Binder design against bacterial alpha-ribazole phosphatase

The binder covers a surface of alpha-ribazole phosphatase formed by several short helices, the loops around them and a little strand. Aromatic and other nonpolar side chains lie there among charged ones. The starting design is a helical minibinder of 63 residues.

Target sequence: MEIVLIRHTTPDIAKGICYGQSDIPLAKTFEREAELIRIALASGPFPDAVFSSPLSRCQQLASFLSPASFQVDDRLMELHFGTWEMTAWNSIDPLQLDPWMRDFVHTPCPGGESYMQLYKRTSAFLDQLRMEPLERVWVITHGGVIRAALAHCGDTTLENSFDRKIGYGTITRLHLS

Starting binder sequence: QKKTDAEKFKERVLKRMKEVKEEIKKGGKKDYKKLMKYIKKLLSAYRYAVEDYDEELLELLNL

In silico complex, binder last:
């Protein structure tokens, strides 16, 4: 099975603000960015199924790319940063932030989740998807989920998964056997 | 000019990485592997937080 992972386009939020599962809108560049993604995907066959994170920034792109239908799955949401969401990273209490920066894989954000928990729900989605008689799927999701999917397939470790830049509107192709 | 929240956070992380690097110089080989691993974790967490791949922070991994 080929999995085409698509990161949502640029969000409308100031750099340096933590947002995670907070439902923020897309930047006004959406139509331009989405058109570039559509052109890049047009060279390949249509997918057998399309999945999206429930967050509006992913569903808006999914509606643009697959207007006929797509399926929403909560396991495709970005990391839940908990009480840090909608605050400046620089304003976060060092007593909470520093333990997370030492080990973000295993340290849950206050009121949120750890990167390992995101990895587990991403892996559960992929394990379920592997059982379906599908040859090609599109998955519109977030940077953390795409990196977790790369780790699930053995392309990276969770600790090293941010060595690779995965920008807004990028397409990442995986094979799920 | 006025620094953004992103620029302030970058400076905070850079300052911490430099402090850890100074600890390596003072501590010798005994702490080298642990402290270099910590610098790399700071960089990875910073990239997770703000998705900034500026070479300035990456250069602190060089010895």
């Amino acid at each position: 099975m080929e999995i085409v992972l698509i990161r949502h386009t640029t969000p409308d939020i100031a750099k340096g603000i933590c947002y995670g599962q907070s439902d923020i809108p897309l930047a006004k560049t959406f139509e331009r960015e989405a058109e570039l993604i559509r052109i890049a995907l047009a060279s390949g066959p249509f997918p057998d199924a399309v999945f999206s994170s429930p967050l509006s920034r992913c569903q808006q792109l999914a509606s643009f790319l697959s207007p006929a239908s797509f399926q929403v799955d909560d396991r495709l949401m970005e990391l839940h940063f908990g009480t840090w969401e909608m605050t400046a990273w620089n304003s976060i209490d060092p007593l909470q932030l520093d333990p997370w920066m030492r080990d973000f894989v295993h340290t849950p954000c206050p009121g949120g989740e750890s990167y390992m928990q995101l990895y587990k729900r991403t892996s559960a989605f992929l394990d379920q998807l592997r059982m379906e008689p599908l040859e090609r799927v599109w998955v519109i999701t977030h940077g953390g989920v795409i990196r977790a999917a790369l780790a699930h397939c053995g392309d990276t470790t969770l600790e090293n998964s941010f060595d690779r830049k995965i920008g807004y509107g990028t397409i990442t192709r995986l094979h799920l056997s | 000019q006025k620094k953004t929240d992103a620029e302030k956070f970058k400076e905070r992380v850079l300052k911490r990485m430099k402090e850890v690097k100074e600890e390596i110089k003072k501590g010798g080989k005994k702490d080298y592997k642990k402290l270099m691993k910590y610098i790399k974790k700071l960089l990875s967490a910073y990239r997770y937080a703000v998705e900034d791949y500026d070479e300035e922070l990456l250069e602190l991994l060089n010895l």

Every structure and effect described here comes from a computer model's assessment of the interface, and none has been measured. Each variant is built on, and compared with, the best design so far, called the current lead. Edited residues always belong to the binder.

1. What does K8->L + Y53->H do? K8, in helix 1, rests on target N90. Y53, in the loop after helix 2, hydrogen-bonds to target R147 and the backbone of F162 and R164, and packs against F162, R164 and K165. Prediction: Binding is reduced in the model, and the edits are dropped. L8 still touches N90, but H53 keeps only the F162 backbone bond and the K165 contact. Histidine is probably too short to span the tyrosine's site.

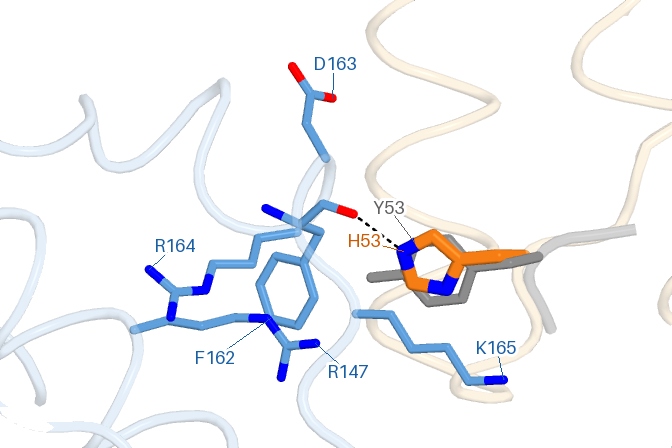
Y53->H near target R147, F162, R164 and K165, with the old side chain gray, the new one orange and target residues blue. Only one of the repeated predictions is pictured each time, with dashes for its possible hydrogen bonds; a bond that most other predictions lack is treated as absent in the text.

2. How does R12->Y + Y48->L compare? R12, in helix 1, hydrogen-bonds to the backbone of target I92. Y48, in helix 2, sits among target L79, F81, W100, F104, Y115 and F162. Prediction: Modelled binding is essentially unchanged, so the current lead stays. Y12 lies against L97 and hydrogen-bonds to D98, while L48 no longer reaches L79 or Y115. A gain at one site may offset a loss at the other.

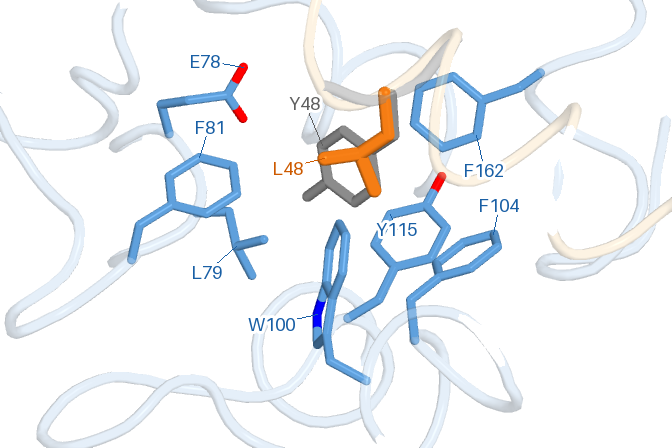
Y48->L among target L79, F81, W100, F104, Y115 and F162.

3. What follows from K8->L + R47->D? K8 contacts target N90, and R47, in helix 2, lies against target F162. Prediction: Computed affinity decreases sharply, and neither edit is kept. L8 retains its contact, but D47 only grazes F162, and binder Y53 loses its bond to target R147. Aspartate lacks arginine's long stem for covering a ring, and its charge may sit poorly near target D163.

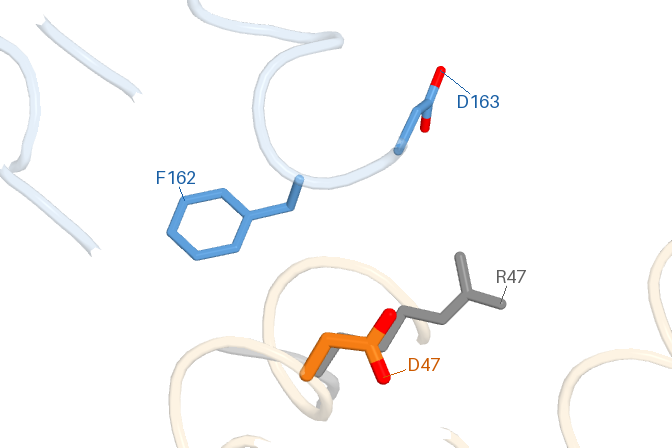
R47->D beside target F162 and D163.

4. What is the effect of A49->F + E51->V? A49, late in helix 2, touches target W89 and bonds to it through the backbone. E51, in the following loop, forms a salt bridge with target R7. Prediction: This variant is much less likely to bind, by the model, and is set aside. It cannot be placed reliably, so its contacts are unknown. Phenylalanine may crowd W89, and valine cannot pair with an arginine's charge.

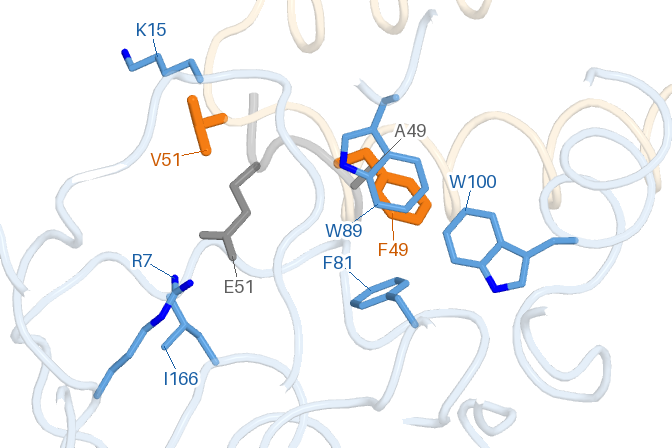
A49->F + E51->V, overlaid on the current lead's pose, near target R7 and W89.

5. How does F9->K + Y38->D + S44->V + Y48->L fare? F9, in helix 1, packs against target W89, N90, L97 and M101. In helix 2, Y38 leans on and hydrogen-bonds to target R102, S44 touches F104, and Y48 occupies the aromatic pocket. Prediction: Expected affinity decreases greatly, and the current lead stands. No trustworthy pose emerges. Since variant 2 tolerated L48, suspicion falls on the other edits, particularly the lysine placed against a largely nonpolar patch.

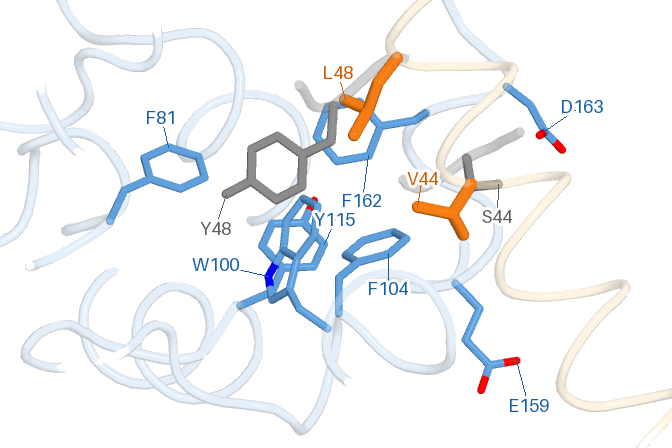
Y48->L + S44->V, overlaid on the current lead's pose, near target F81, W100, F104 and F162.

6. What about K8->R + A45->K? K8 touches target N90, while A45, in helix 2, nestles against target W100, M101 and F104. Prediction: Binding is strongly reduced in the model, and both edits are discarded. The binder's position becomes uncertain. Arginine for lysine is a mild change, so the likelier cause is a long, charged side chain in the space that held alanine's methyl group.

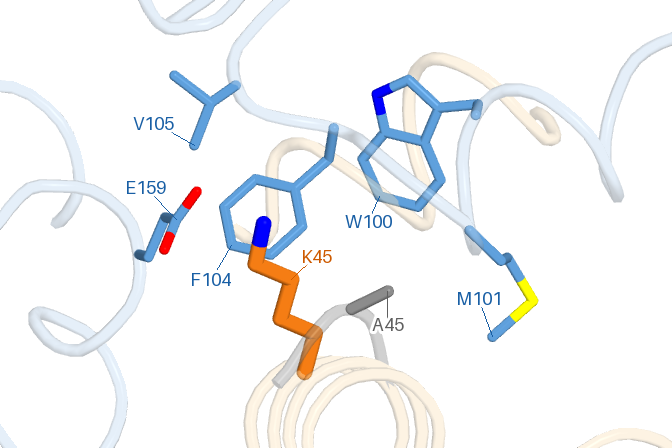
A45->K, overlaid on the current lead's pose, near target W100, M101 and F104.

7. Where does K8->V + K40->R + E51->A + Y53->F lead? K8 meets target N90, and K40, in helix 2, hydrogen-bonds to target N160. E51 pairs with target R7, and Y53 bonds to R147 and the nearby backbone. Prediction: The model finds binding far less likely, and nothing carries forward. There is no dependable structure to inspect. Removing both the carboxylate at 51 and the hydroxyl at 53 plausibly unfastens the loop, though four simultaneous edits leave the cause open.

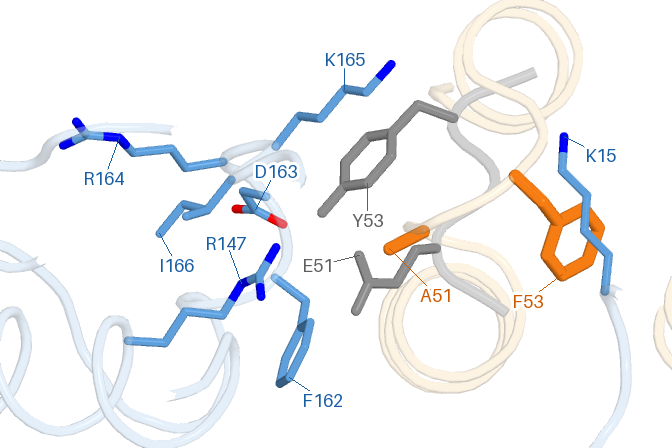
Y53->F + E51->A, overlaid on the current lead's pose, near target R7, R147 and F162.

8. What comes of A45->D + Y53->F? A45 faces target W100, M101 and F104, and Y53 lies along target F162, R164 and K165 while bonding to R147. Prediction: Computed affinity decreases steeply, leaving the current lead in place. The model settles on no clear pose. Burying an aspartate among nonpolar groups is usually costly, and phenylalanine has no hydroxyl for hydrogen bonding, so either edit could be responsible.

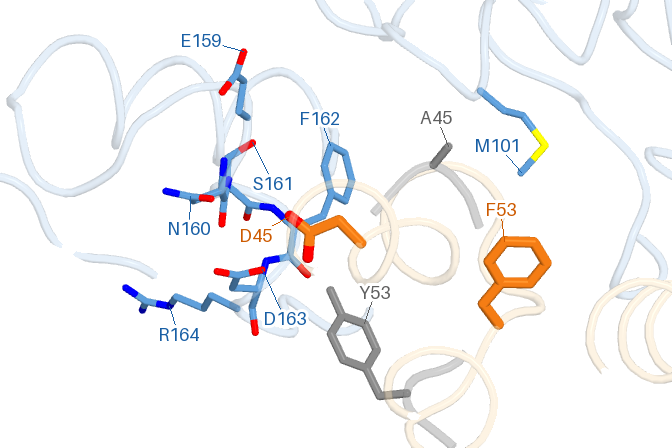
Y53->F + A45->D, overlaid on the current lead's pose, near target M101, F162 and R164.

9. What does R12->N + E51->Y change? R12 bonds to the backbone of target I92, and E51 makes the salt bridge to target R7. Prediction: Modelled binding is greatly reduced, and the pair is not kept. N12 bonds to N90 instead. Y51 hydrogen-bonds to R7 and the backbone of I166 and G167, and packs against these and Y168, while binder Y53 loses its packing on F162. The added contacts apparently do not repay the lost charge pair, although N12 may share the blame.

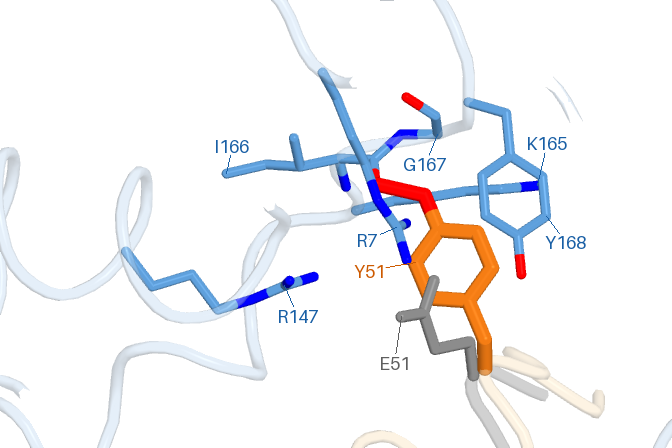
E51->Y beside target R7, I166, G167 and Y168.

10. How does the model treat S44->D + Y48->W? S44 touches target F104, and Y48, one helical turn away, is surrounded by target L79, F81, W100, F104, Y115 and F162. Prediction: Computed affinity increases, and this variant becomes the current lead. W48 meets the same residues, probably filling the pocket more fully. D44 touches F104 and F162, although it sits near the like charge of target D163. Binder K40 gains a salt bridge to D163, and binder R47 trades packing on F162 for a bond to its backbone. Neither edit can be credited alone.

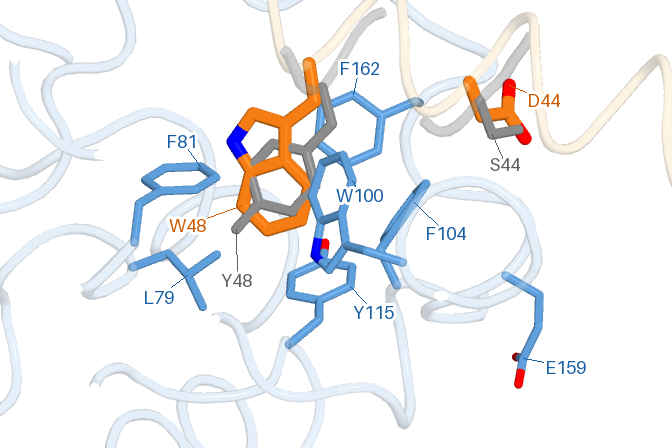
Y48->W + S44->D among target L79, F81, W100, F104, Y115 and F162.

11. What happens with D44->T + A45->S? D44 contacts target F104 and F162, close to D163, and A45 rests on target W100, M101 and F104. Prediction: Expected binding is heavily reduced, so D44 and A45 stay. T44 loses F162 and S45 loses F104, while binder R47 shifts from the F162 backbone to a salt bridge with D163. Even a small hydroxyl may be unwelcome in the nonpolar site at 45, though the threonine could also contribute.

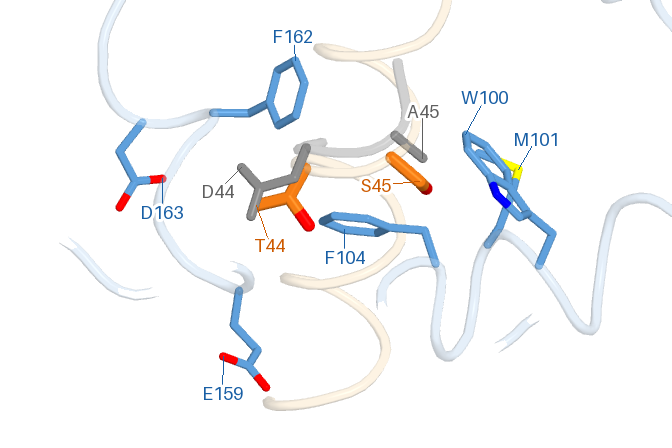
D44->T + A45->S near target W100, M101, F104 and F162.

12. What results from R12->Y + E51->D? In the current lead, R12 bonds to the backbone of target N90 and I92 and pairs with D98. E51 pairs with target R7. Prediction: This variant is more likely to bind, by the model, and takes over as the current lead. Y12 packs against L97 and M101 and hydrogen-bonds to D98, which gains a salt bridge from binder R16. D51 holds R7 and adds a bond to Y168. Both edits plausibly help, by adding contacts while keeping the target's charges paired.

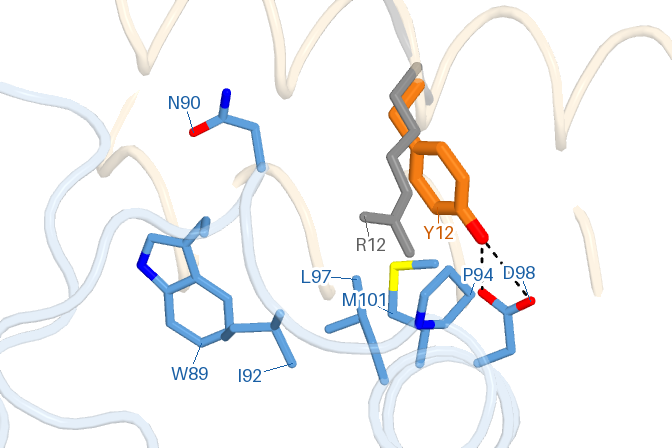
R12->Y near target N90, I92, L97, D98 and M101.

13. What is the result of Y38->E + Y53->V? Y38 packs against and bonds to target R102, and Y53 engages target R147, F162, R164 and K165. Prediction: Modelled affinity decreases, and the edits are left behind. E38 makes a salt bridge with R102, but V53 has no lasting contact with the target. The new charge pair seems insufficient to replace the tyrosine's packing and hydrogen bonds in the loop.

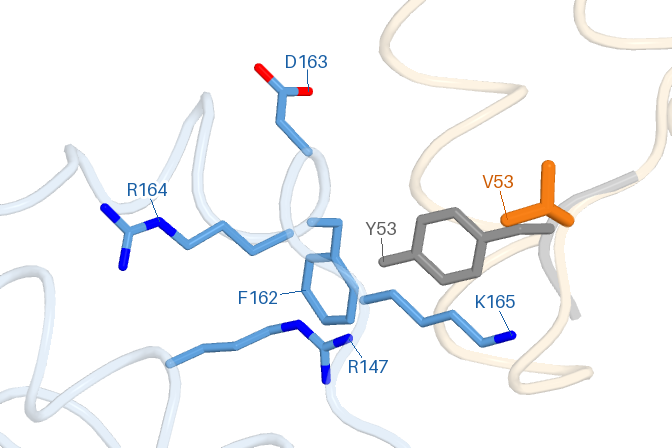
Y53->V near target R147, F162, R164 and K165.

14. How does F9->L + Y38->D + D44->Y + R47->F turn out? F9 touches target W89, N90 and L97, and Y38 bonds to target R102. D44 meets target F104 and F162, and R47 lies on F162 and bonds to its backbone. Prediction: The model makes binding much less likely, so the current lead holds. Y44 adds contacts with E159 and N160, but L9 keeps only W89, D38 loses touch with the target and F47 hardly reaches F162. Binder Y53 also loses its R147 bond. These scattered losses probably outweigh the gain.

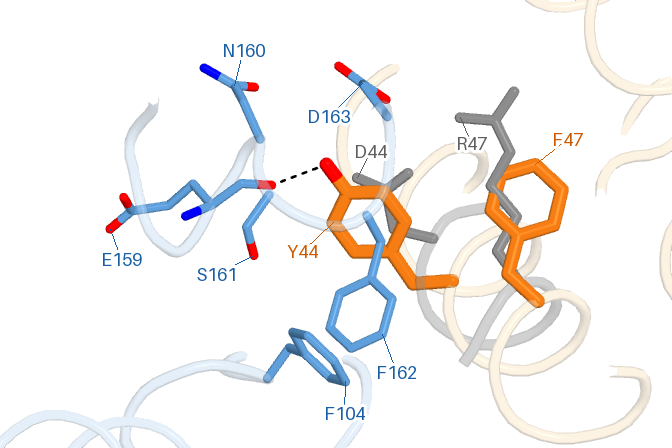
D44->Y + R47->F near target F104, E159, N160 and F162.

15. What does F9->N + R47->L + D52->E + Y53->N bring? F9 covers target W89, N90 and L97, and R47 holds target F162. In the loop, D52 just brushes target K15, and Y53 bonds to R147 and the nearby backbone. Prediction: Expected affinity decreases severely, and none of these edits is adopted. The pose is too uncertain to read. Replacing two well-packed rings with small, polar asparagines is a plausible cause.

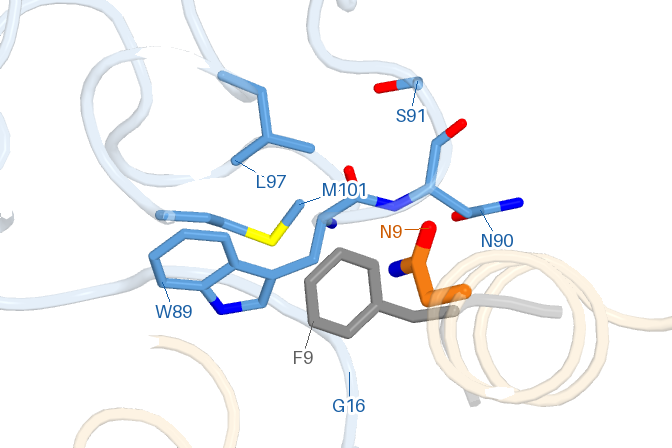
F9->N, overlaid on the current lead's pose, near target W89, N90, L97 and M101.

16. What do we get from K41->S + V50->L + D52->E + E59->A? In helix 2, K41 forms a salt bridge with target E159 and V50 touches target K15. D52 scarcely reaches K15, and E59, in helix 3, makes no stable target contact. Prediction: Computed binding is improved, making this the current lead. S41 touches R102 and hydrogen-bonds to the backbone of M101 and R102. L50 rests on G16, E52 forms a salt bridge with K15, and A59 stays off the interface. Serine's close approach and glutamate's longer reach may both help, but their shares cannot be separated.

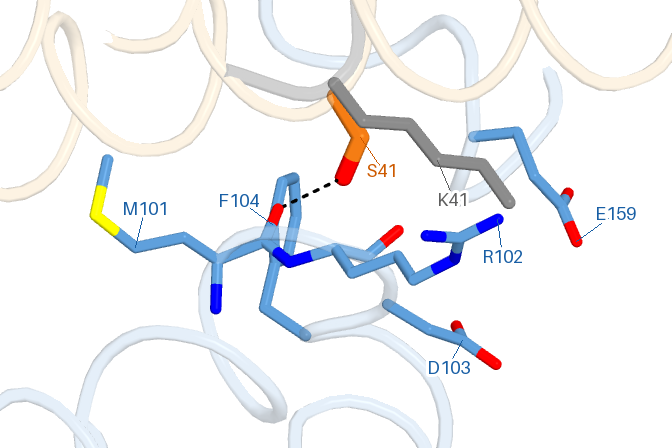
K41->S near target M101, R102 and E159.

17. How does D5->N + R16->K compare? Both positions are in helix 1, where D5 touches target A88 and N90 and R16 pairs with target D98. Prediction: Modelled affinity is about the same, and the current lead is retained. N5 keeps both contacts, and K16 keeps the salt bridge. Position 5 seems not to need its charge, and either basic residue appears to serve at 16.

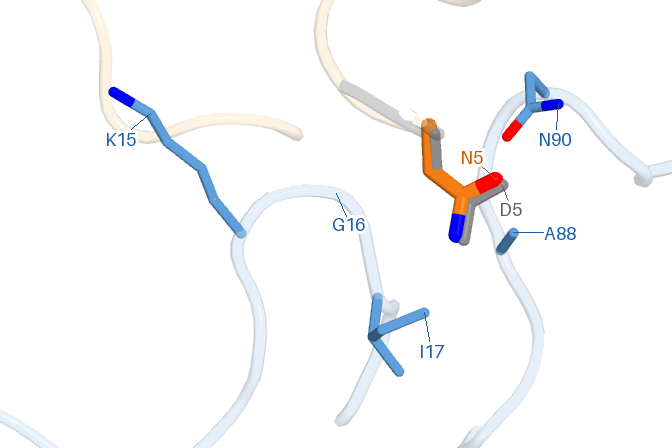
D5->N beside target A88 and N90.

18. What follows from D5->E + Y38->L? D5 lies against target A88 and N90, and Y38 now simply packs on target R102. Prediction: Expected binding is practically unchanged, so the edits are not taken up. E5 touches only A88, and L38 still rests on R102. Leucine can apparently stand in for the ring along the arginine's nonpolar stem.

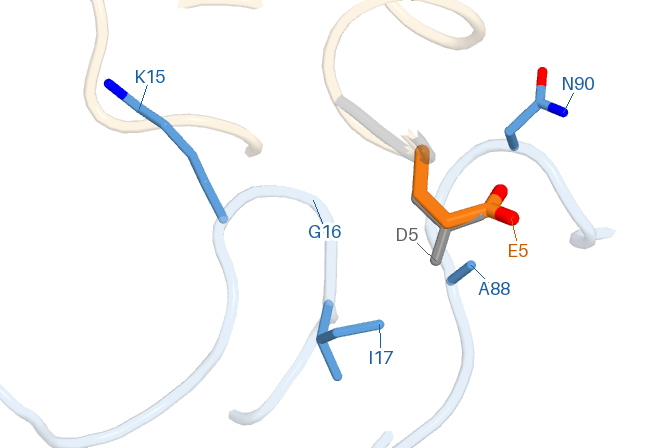
D5->E beside target A88 and N90.

19. What is the effect of R47->D + L50->R? R47 packs against target F162 and bonds to its backbone, and L50 sits on target G16. Prediction: Computed affinity decreases dramatically, and the current lead remains. The model gives no credible placement. D47 also accompanied a large loss in variant 3, which makes it a suspect, and R50 may bring an unfavorable positive charge near target K15.

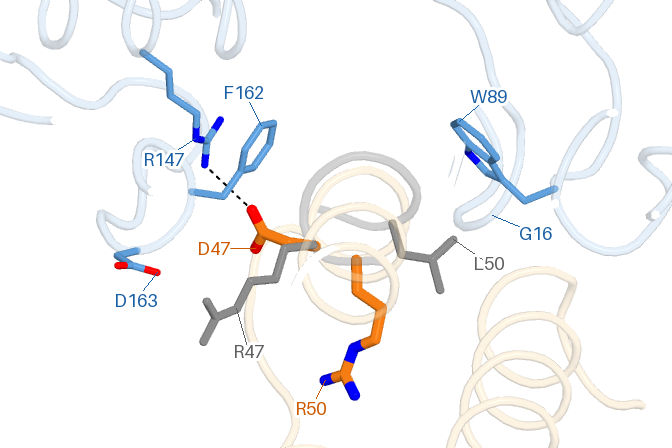
R47->D + L50->R, overlaid on the current lead's pose, near target G16, F162 and D163.

The best design overall is variant 16, which carries R12->Y + K41->S + S44->D + Y48->W + V50->L + E51->D + D52->E + E59->A. Its predicted binding is greatly improved over the start, and the model is confident of its interface.

Final binder sequence: QKKTDAEKFKEYVLKRMKEVKEEIKKGGKKDYKKLMKYIKSLLDAYRWALDEYDEELLALLNL

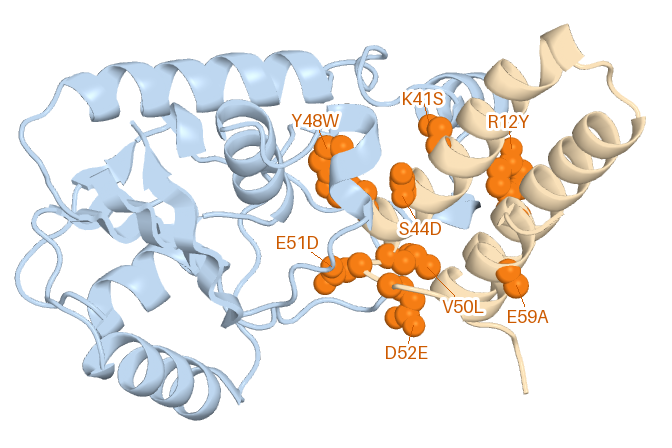
The whole final complex, with the target pale blue, the binder pale orange and side chains that differ from the start as orange spheres.

What does this target want from a binder? Because edits always came in groups, the preferences are inferred. At the center, the predictions favor a large nonpolar residue at binder position 48, with tryptophan in the best design, for the pocket around target F81, F104, Y115 and F162. Beside it they favor alanines at 45 and 49, aspartate at 44 and arginine at 47 against target F162. A serine at 41 can reach the target backbone at M101 and R102.

In the binder's loop, they favor an acid at 51 for target R7, glutamate at 52 for K15, and tyrosine at 53 for R147 and the backbone of F162 and R164. In helix 1, they favor phenylalanine at 9 against target W89, tyrosine at 12 against L97 and D98, and a basic residue at 16 for D98. Binder position 5 tolerates similar polar residues, and 38 accepts leucine.

The edits to avoid are those that accompany predicted losses: polar or charged residues at 45, a bulky ring at 49, aspartate at 38 or 47, removal of the acid at 51, and replacement of F9, R47 or Y53.